# Fitting a nanobody to the helical face of FliT

The site on the bacterial flagellar protein FliT posed a problem of mixed chemistry. Its helices presented leucine, valine and isoleucine alongside charged and amide-bearing side chains. Burying nonpolar surface is generally favorable, but a polar group stripped of water needs a new partner, so a binder had to accommodate both.

The FliT sequence: MAEHTAEAVLNLLKSWREAICTQVKALQEGNIETLEGFMQQSSKIQLHLQEIFKTSPRVLRDRQIAGLLRELHQDQGSIIEYLKGQTDELAREIATLRRNRTSLGGYKKKKDPSPRFMSKRT

The starting nanobody: QVQLVESGGGLVQPGGSLRLSCAASGSSFRFLAMGWYRQAPGEQRESVASMLSSGGTEYADSVKGRFTISRDNAKNTVALQMNSLKPEDTAVYYCHAFDVENGRGLHYWGQGTQVTVSS

Predicted structure:
Amino acid sequence: MAEHTAEAVLNLLKSWREAICTQVKALQEGNIETLEGFMQQSSKIQLHLQEIFKTSPRVLRDRQIAGLLRELHQDQGSIIEYLKGQTDELAREIATLRRNRTSLGGYKKKKDPSPRFMSKRT
Amino acid sequence: QVQLVESGGGLVQPGGSLRLSCAASGSSFRFLAMGWYRQAPGEQRESVASMLSSGGTEYADSVKGRFTISRDNAKNTVALQMNSLKPEDTAVYYCHAFDVENGRGLHYWGQGTQVTVSS
């Protein structure tokens, strides 16, 4: 009974680890669709783990489970922190564009037709 | 300041093996990801292998089954065991670390170590 529950939890934690791995790769590549999909998968795994922990809380005394759970929670948190920072940075850039556009409201200004080439950074 | 120090590059015959090592200094943090990139002359830098602090790994398809990444989180070190080396593996190999601080992604790079696979 307890051995089967611990094995089931370890399998879920390994699946969560794989999802986080793909999220980090997607984040570094700018692949937003992949990132969203695997964050949703992580959320489903977390909910399943919470249900198991409610009914079988003794499984959390297993050192391997507790250690891996802590590591994955921390790694997932880092991805969330990065995404919040990117959202805040984008919001600040939008605010700057709005101020600049308001300042130029009495003039008609032709925009750069190739903004991607102008914004490229290595 | 974080510095990544690489070792283990060199010249080896096809079919041979090399072990690359990288140690990070100047940081008390476990990096979210550590790994290896490579760049051959005239090519773009590409990911070879990476490993999360929680143990998850990713490999380029071209190295799966031949290369093995390992990591010691306590020492902030990462190693790449490269077996069954091919001339196509010839490149400068860079140690890479990634973390997040104050909502920003932080990338750290070593200076690179040359791996040459040639008869």

None of these nanobodies was made or assayed; their structures and binding effects are predictions. Numbering runs sequentially along each chain, without an antibody scheme, and residues belong to the nanobody unless assigned to FliT.

Initially, Leu32 and Leu52 lay against FliT's Val24, Ser53 and Ser54 hydrogen-bonded to its Asp75, and Arg30 paired with its Glu71. Each mutant was compared with the reference, the best design up to that point.

## Alanine 33 to glycine, leucine 52 to phenylalanine, phenylalanine 98 to arginine, valine 100 to isoleucine

Together, these mutations were predicted to impair binding severely. Leu52 had covered FliT's Ile20, Cys21 and Val24, and Val100 its Ser78, Glu81 and Tyr82, while Ala33 and Phe98 only grazed the target. The mutant could not be placed reliably, and no single mutation could be blamed.

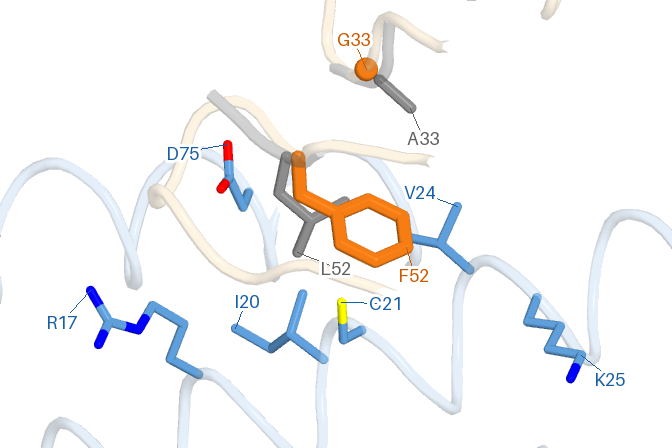
Leucine 52 to phenylalanine and alanine 33 to glycine, overlaid on the earlier pose near FliT's Cys21 and Val24, with old side chains gray, new ones orange and target residues blue. Dashes in these pictures mark polar contacts in a single prediction; some don't hold up in repeat predictions, and the text doesn't count them.

## Glycine 103 to tyrosine

Computed binding hardly moved with tyrosine at this CDR3 position. The new residue rested on FliT's Glu81 and Gly85, but the backbone hydrogen bonds from positions 102 and 103 to that glutamate disappeared, perhaps an even trade.

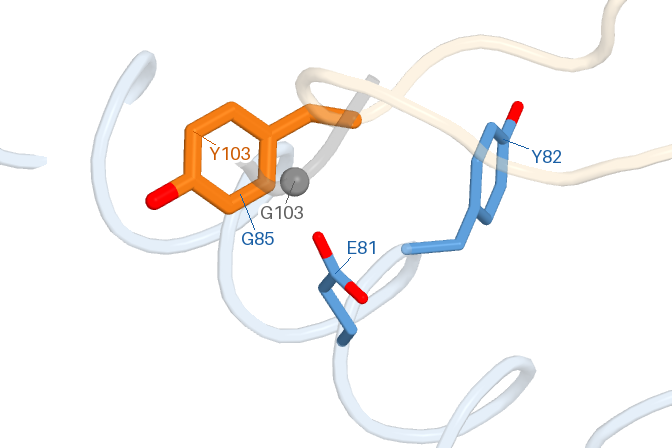
Glycine 103 to tyrosine, beside FliT's Glu81, Tyr82 and Gly85.

## Glycine 56 to isoleucine

Predicted affinity decreased sharply with isoleucine in this part of CDR2. Glycine had just brushed FliT's Arg17 and Cys21, and the mutant had no trustworthy bound arrangement. The loop may have needed glycine's small size or backbone freedom.

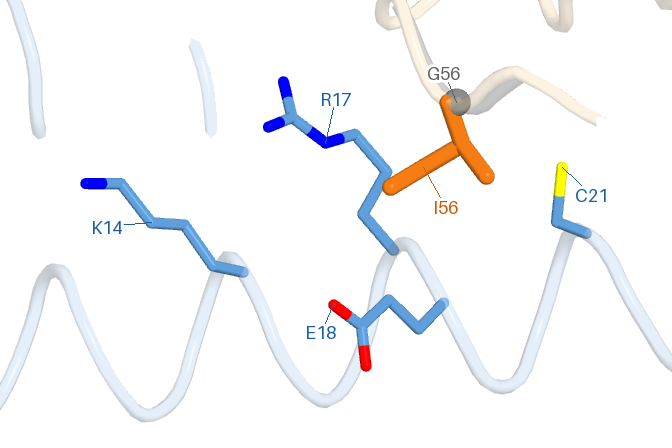
Glycine 56 to isoleucine, overlaid on the earlier pose near FliT's Arg17, Glu18 and Cys21.

## Glycine 105 to arginine

Arginine here was predicted to improve binding, and this mutant became the reference. Where glycine had scarcely reached FliT's Tyr82, arginine lay against that ring and the target's Leu27, hydrogen-bonding to the leucine's backbone. A long aliphatic stem with a polar tip apparently suited this mixed surface. Phe98 also settled onto FliT's Val24 and Gln28, although Val100 and Asn102 lost contacts with its Glu81.

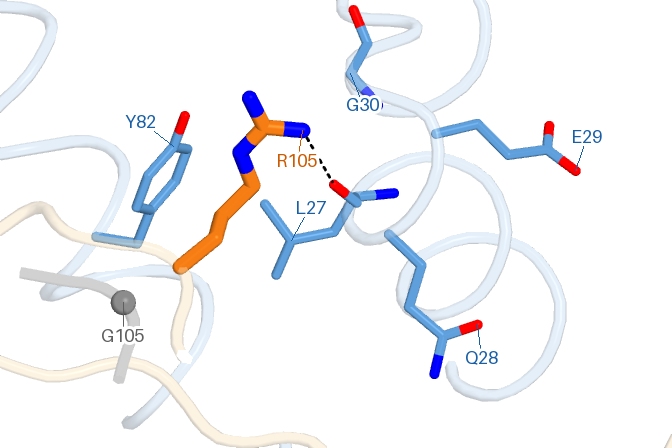
Glycine 105 to arginine, with FliT's Leu27, Gln28 and Tyr82.

## Phenylalanine 98 to threonine

With threonine at 98, computed binding went down steeply. The phenyl ring had spanned FliT's Val24, Leu27 and Gln28, a patch that short, polar threonine probably could not cover. No dependable pose emerged.

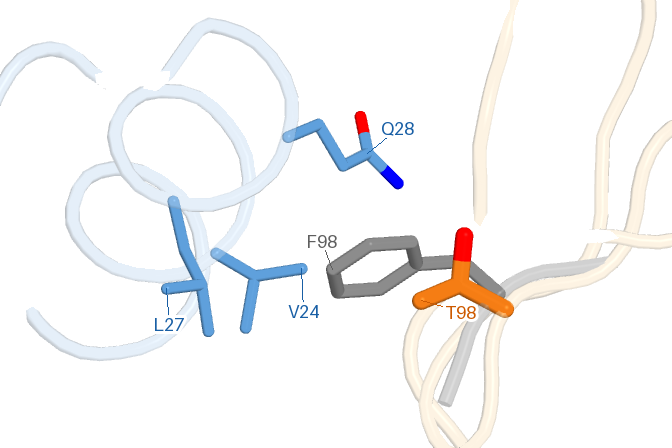
Phenylalanine 98 to threonine, overlaid on the earlier pose by FliT's Val24, Leu27 and Gln28.

## Leucine 52 to tyrosine, serine 53 to threonine, glycine 55 to isoleucine, glycine 56 to arginine

Predicted affinity decreased for this bulkier CDR2. Tyr52 reached FliT's Lys25 in place of its Ile20, and Ile55 met its Arg17. Arg56 formed a salt bridge with the target's Glu18 but approached its like-charged Lys25. Positions 53 and 54 both lost side-chain hydrogen bonds to FliT's Asp75, a plausible cost, though the individual effects could not be separated.

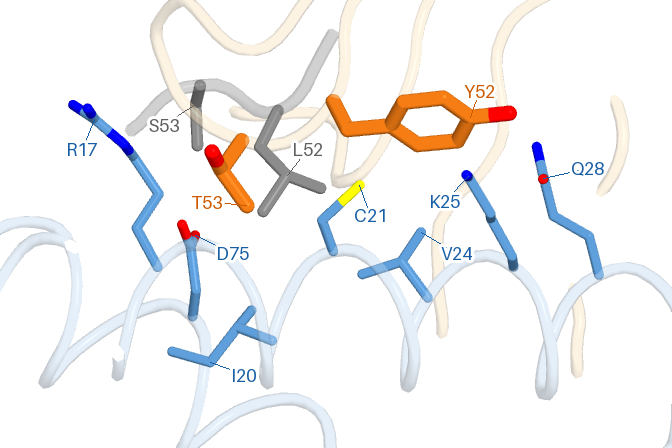
Leucine 52 to tyrosine and serine 53 to threonine, near FliT's Cys21, Val24, Lys25 and Asp75.

## Phenylalanine 98 to leucine

Leucine was predicted to impair binding greatly. It kept contact with FliT's Gln28 but gave up its Val24 and Leu27, and His107 no longer packed against that glutamine. Hydrophobicity alone seemed insufficient here.

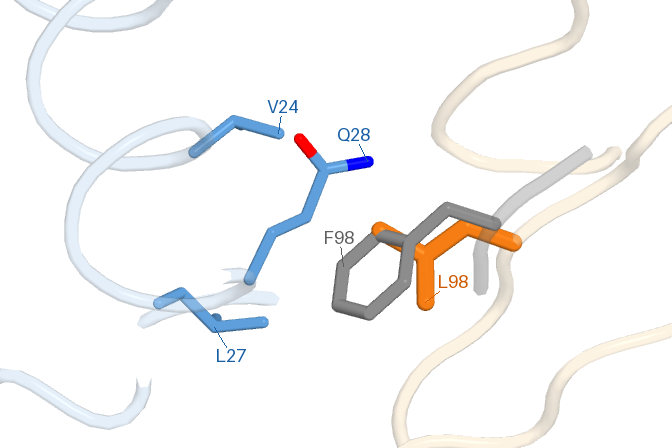
Phenylalanine 98 to leucine, facing FliT's Val24, Leu27 and Gln28.

## Phenylalanine 31 to isoleucine

This CDR1 mutation left predicted affinity essentially unchanged. Neither side chain engaged the target consistently, and a new contact between Ser54 and FliT's Leu72 brought no evident benefit.

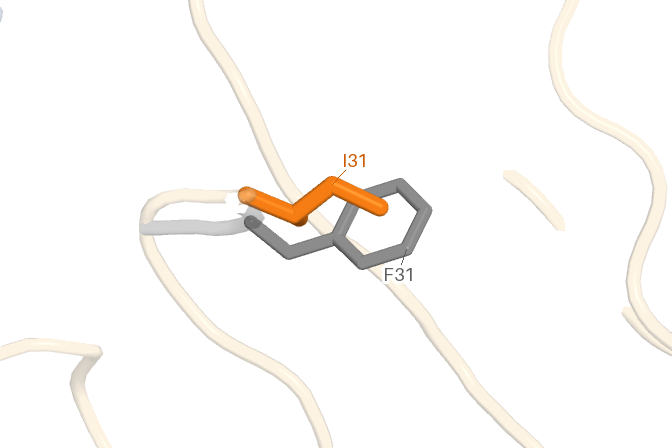
Phenylalanine 31 to isoleucine, with no FliT residue near enough to draw.

## Valine 100 to leucine

Computed binding went up with leucine, which joined Arg105 in the reference. Valine had touched FliT's Leu27, Ser78 and Tyr82; leucine kept the tyrosine and reached the target's Ile79. The extra length probably gave a better nonpolar fit, and Arg105 gained a hydrogen bond to the same tyrosine.

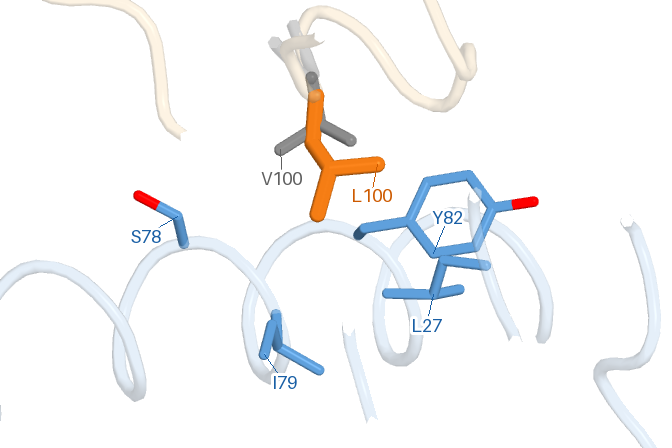
Valine 100 to leucine, among FliT's Leu27, Ser78, Ile79 and Tyr82.

## Phenylalanine 98 to tyrosine

Adding a hydroxyl to the ring caused a large decrease in predicted affinity. Tyrosine still met FliT's Val24 and Gln28 but lost its Leu27, and His107 again lost its packing on the glutamine. The hydroxyl may have been hard to accommodate beside nonpolar surface.

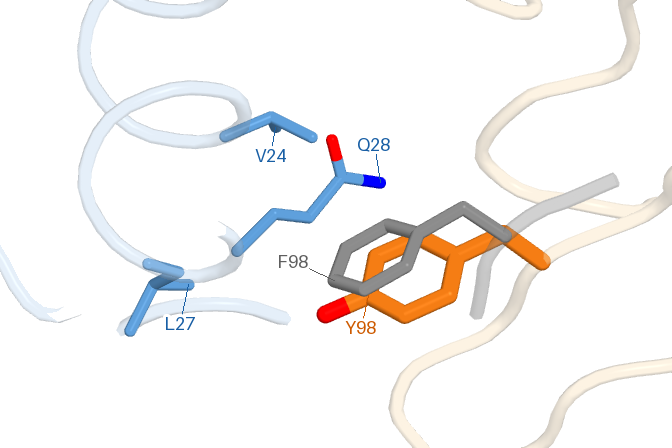
Phenylalanine 98 to tyrosine, alongside FliT's Val24, Leu27 and Gln28.

## Alanine 33 to leucine, leucine 52 to threonine, glutamate 58 to aspartate, glycine 103 to asparagine

This combination was predicted to improve binding, and all four mutations entered the reference. Leu33 pressed against FliT's Val24, which alanine had only skimmed. Thr52 kept the target's Cys21 and Val24 but not its Ile20, while the shorter Asp58 drew back from that cysteine.

Gly103 had offered just a backbone hydrogen bond to FliT's Gln86. Asparagine, whose amide can both donate and accept, added bonds to the target's Gln86 and Glu89 side chains and its Gly85 and Gln86 backbone. Elsewhere, Tyr37, His96 and Arg105 gained contacts with FliT's Gln28, while Ser54 and Arg105 lost others. The amide network was suggestive, but its contribution was not isolated.

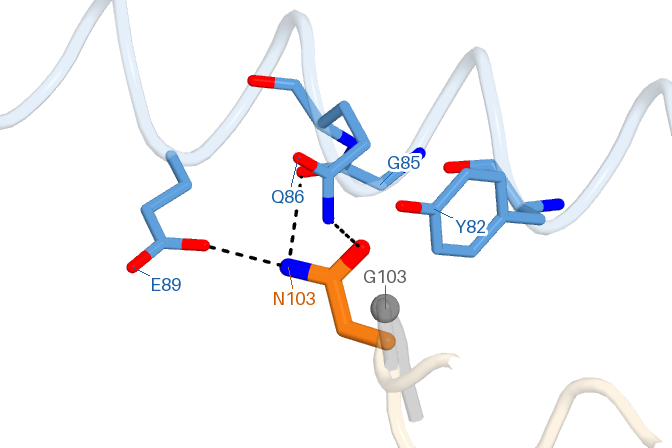
Glycine 103 to asparagine, with FliT's Gly85, Gln86 and Glu89.

## Serine 50 to asparagine

Asparagine at 50 made no appreciable difference to computed binding. Serine had made only glancing contact with FliT's Lys25, and asparagine found no lasting partner, so little seemed at stake.

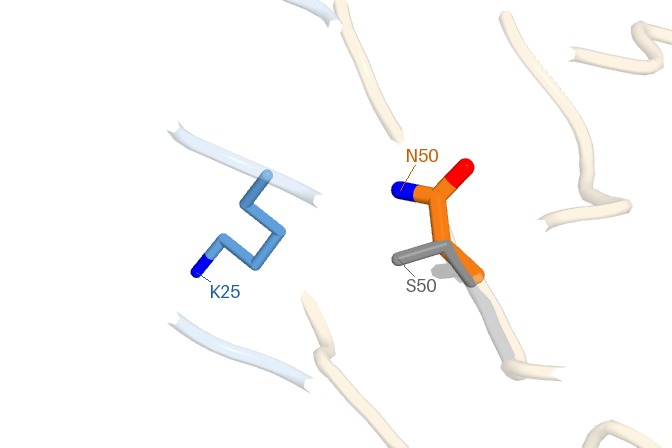
Serine 50 to asparagine, near FliT's Lys25.

## Histidine 107 to asparagine

Predicted affinity held steady after this swap. Histidine had leaned on FliT's Gln28 and hydrogen-bonded to its backbone. Asparagine bonded to the side chain instead, and Leu33 gained contact with the same glutamine, possibly compensating.

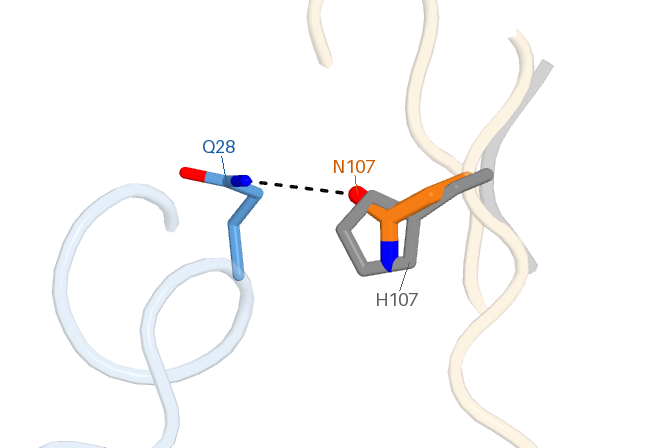
Histidine 107 to asparagine, beside FliT's Gln28.

## Glycine 56 to tryptophan

Computed binding went down with tryptophan. Unlike glycine, it spread across FliT's Arg17, Glu18 and Cys21. However, Thr52 lost the target's Val24, and Ser54 exchanged contacts with its Glu71 and Asp75 for contacts with its Arg17. The added bulk appeared to disturb the neighboring residues.

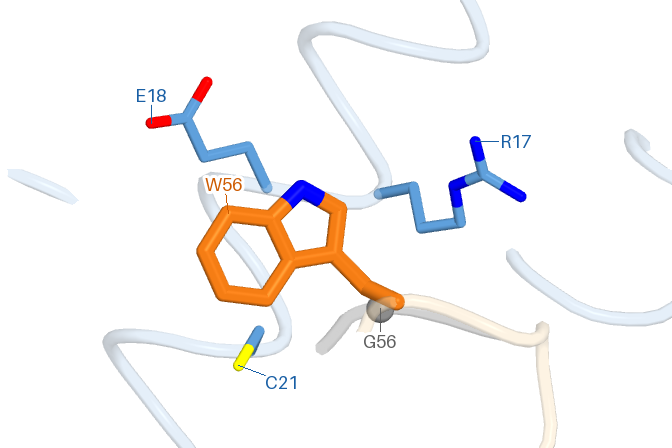
Glycine 56 to tryptophan, with FliT's Arg17, Glu18 and Cys21.

## Leucine 100 to phenylalanine

Phenylalanine was predicted to leave binding much as it was. The ring retained FliT's Ile79 and Tyr82 and added its Leu27 and Ser78. Phe98 meanwhile lost that leucine, and His96 lost the target's Gln28, suggesting that packing was merely redistributed.

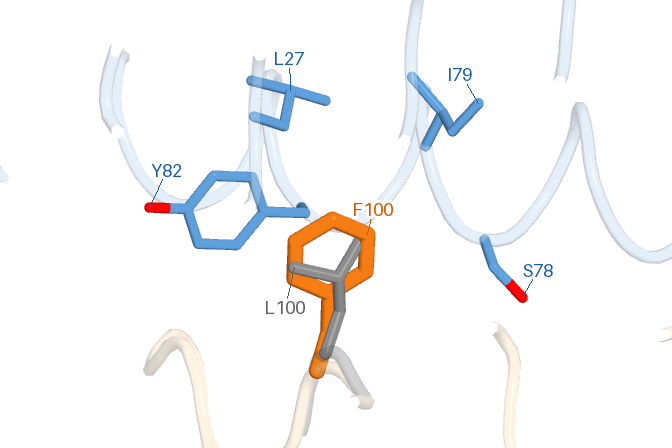
Leucine 100 to phenylalanine, amid FliT's Leu27, Ser78, Ile79 and Tyr82.

## Phenylalanine 98 to methionine

With methionine, predicted affinity stayed about level. Of the ring's partners only FliT's Gln28 remained, and the nanobody shifted: Thr52 lost its packing, while Asn102 engaged the target's Tyr82 and Gln86. That shift may have compensated, since contacts at 98 alone did not explain why methionine fared better than leucine. The reference had also changed in between.

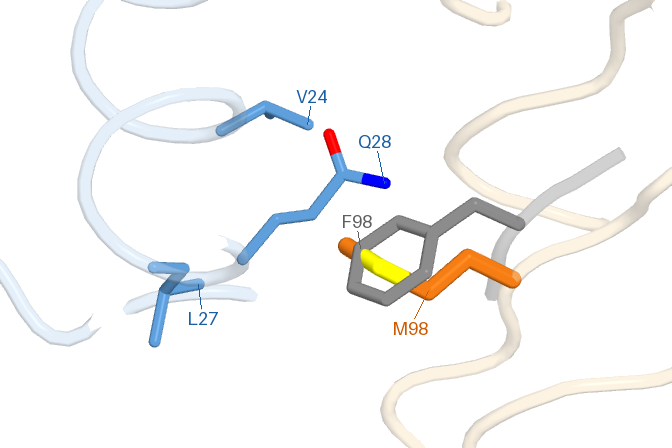
Phenylalanine 98 to methionine, near FliT's Val24, Leu27 and Gln28.

## Glycine 56 to glutamate, leucine 100 to phenylalanine, asparagine 103 to glycine, histidine 107 to phenylalanine

Computed binding went far down for this mutant. Glu56 placed negative charge near FliT's Glu18, Gly103 gave up asparagine's hydrogen bonds, and Phe107 lost the bond to the target's Gln28 backbone. Phe100, which added contact with FliT's Leu27, had been neutral alone, so suspicion fell on the other three, singly or together.

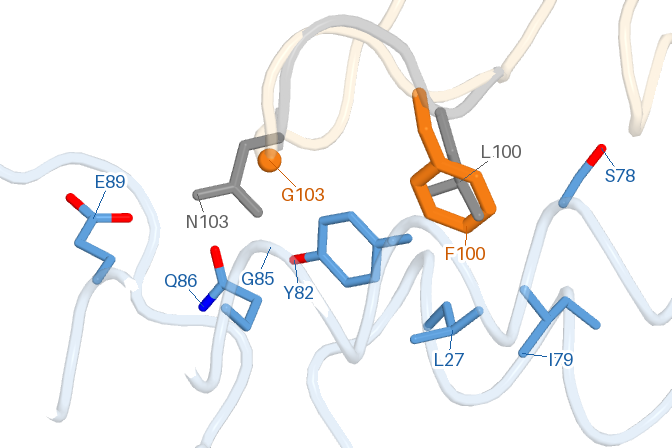
Leucine 100 to phenylalanine and asparagine 103 to glycine, with FliT's Ile79, Tyr82, Gln86 and Glu89.

## Leucine 100 to methionine

No clear change in predicted affinity followed, and leucine stayed. Methionine preserved the contacts with FliT's Ile79 and Tyr82 and also reached its Leu27, consistent with a position that accepted several longer nonpolar side chains.

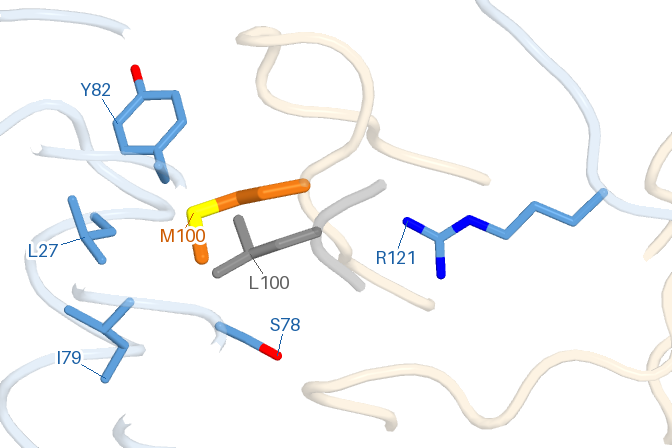
Leucine 100 to methionine, beside FliT's Leu27, Ile79 and Tyr82.

## The final design and what FliT asked of it

The best design carried alanine 33 to leucine, leucine 52 to threonine, glutamate 58 to aspartate, valine 100 to leucine, glycine 103 to asparagine and glycine 105 to arginine. Its predicted binding was far better than the starting nanobody's, and its interface was modelled with confidence.

The final sequence: QVQLVESGGGLVQPGGSLRLSCAASGSSFRFLLMGWYRQAPGEQRESVASMTSSGGTDYADSVKGRFTISRDNAKNTVALQMNSLKPEDTAVYYCHAFDLENNRRLHYWGQGTQVTVSS

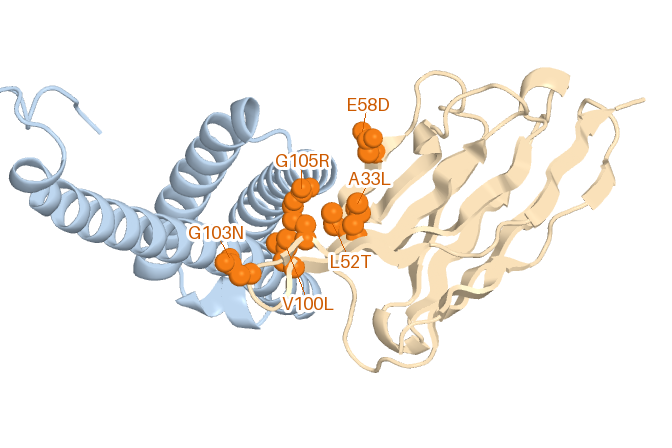
The final complex, with FliT pale blue, the nanobody pale orange and side chains that differ from the start as orange spheres.

The predictions favored a nonpolar center: Leu32 and Leu33 on FliT's Val24, Phe98 across its Val24, Leu27 and Gln28, and leucine, methionine or phenylalanine at 100 against its Ile79 and Tyr82.

Around that center, they favored hydrogen-bonding side chains. Arg105 reached the target's backbone at Leu27 and Gln28, and histidine or asparagine served at 107. Asn103, favored only as part of a group, engaged FliT's Gln86 and Glu89, while Arg30, Ser53 and Ser54 held its Asp75.

The predictions argued against threonine, leucine or tyrosine at 98, where methionine was the only tolerated replacement tried. They also disfavored replacing Gly56, or adding bulk at the expense of the CDR2 hydrogen bonds to FliT's Asp75.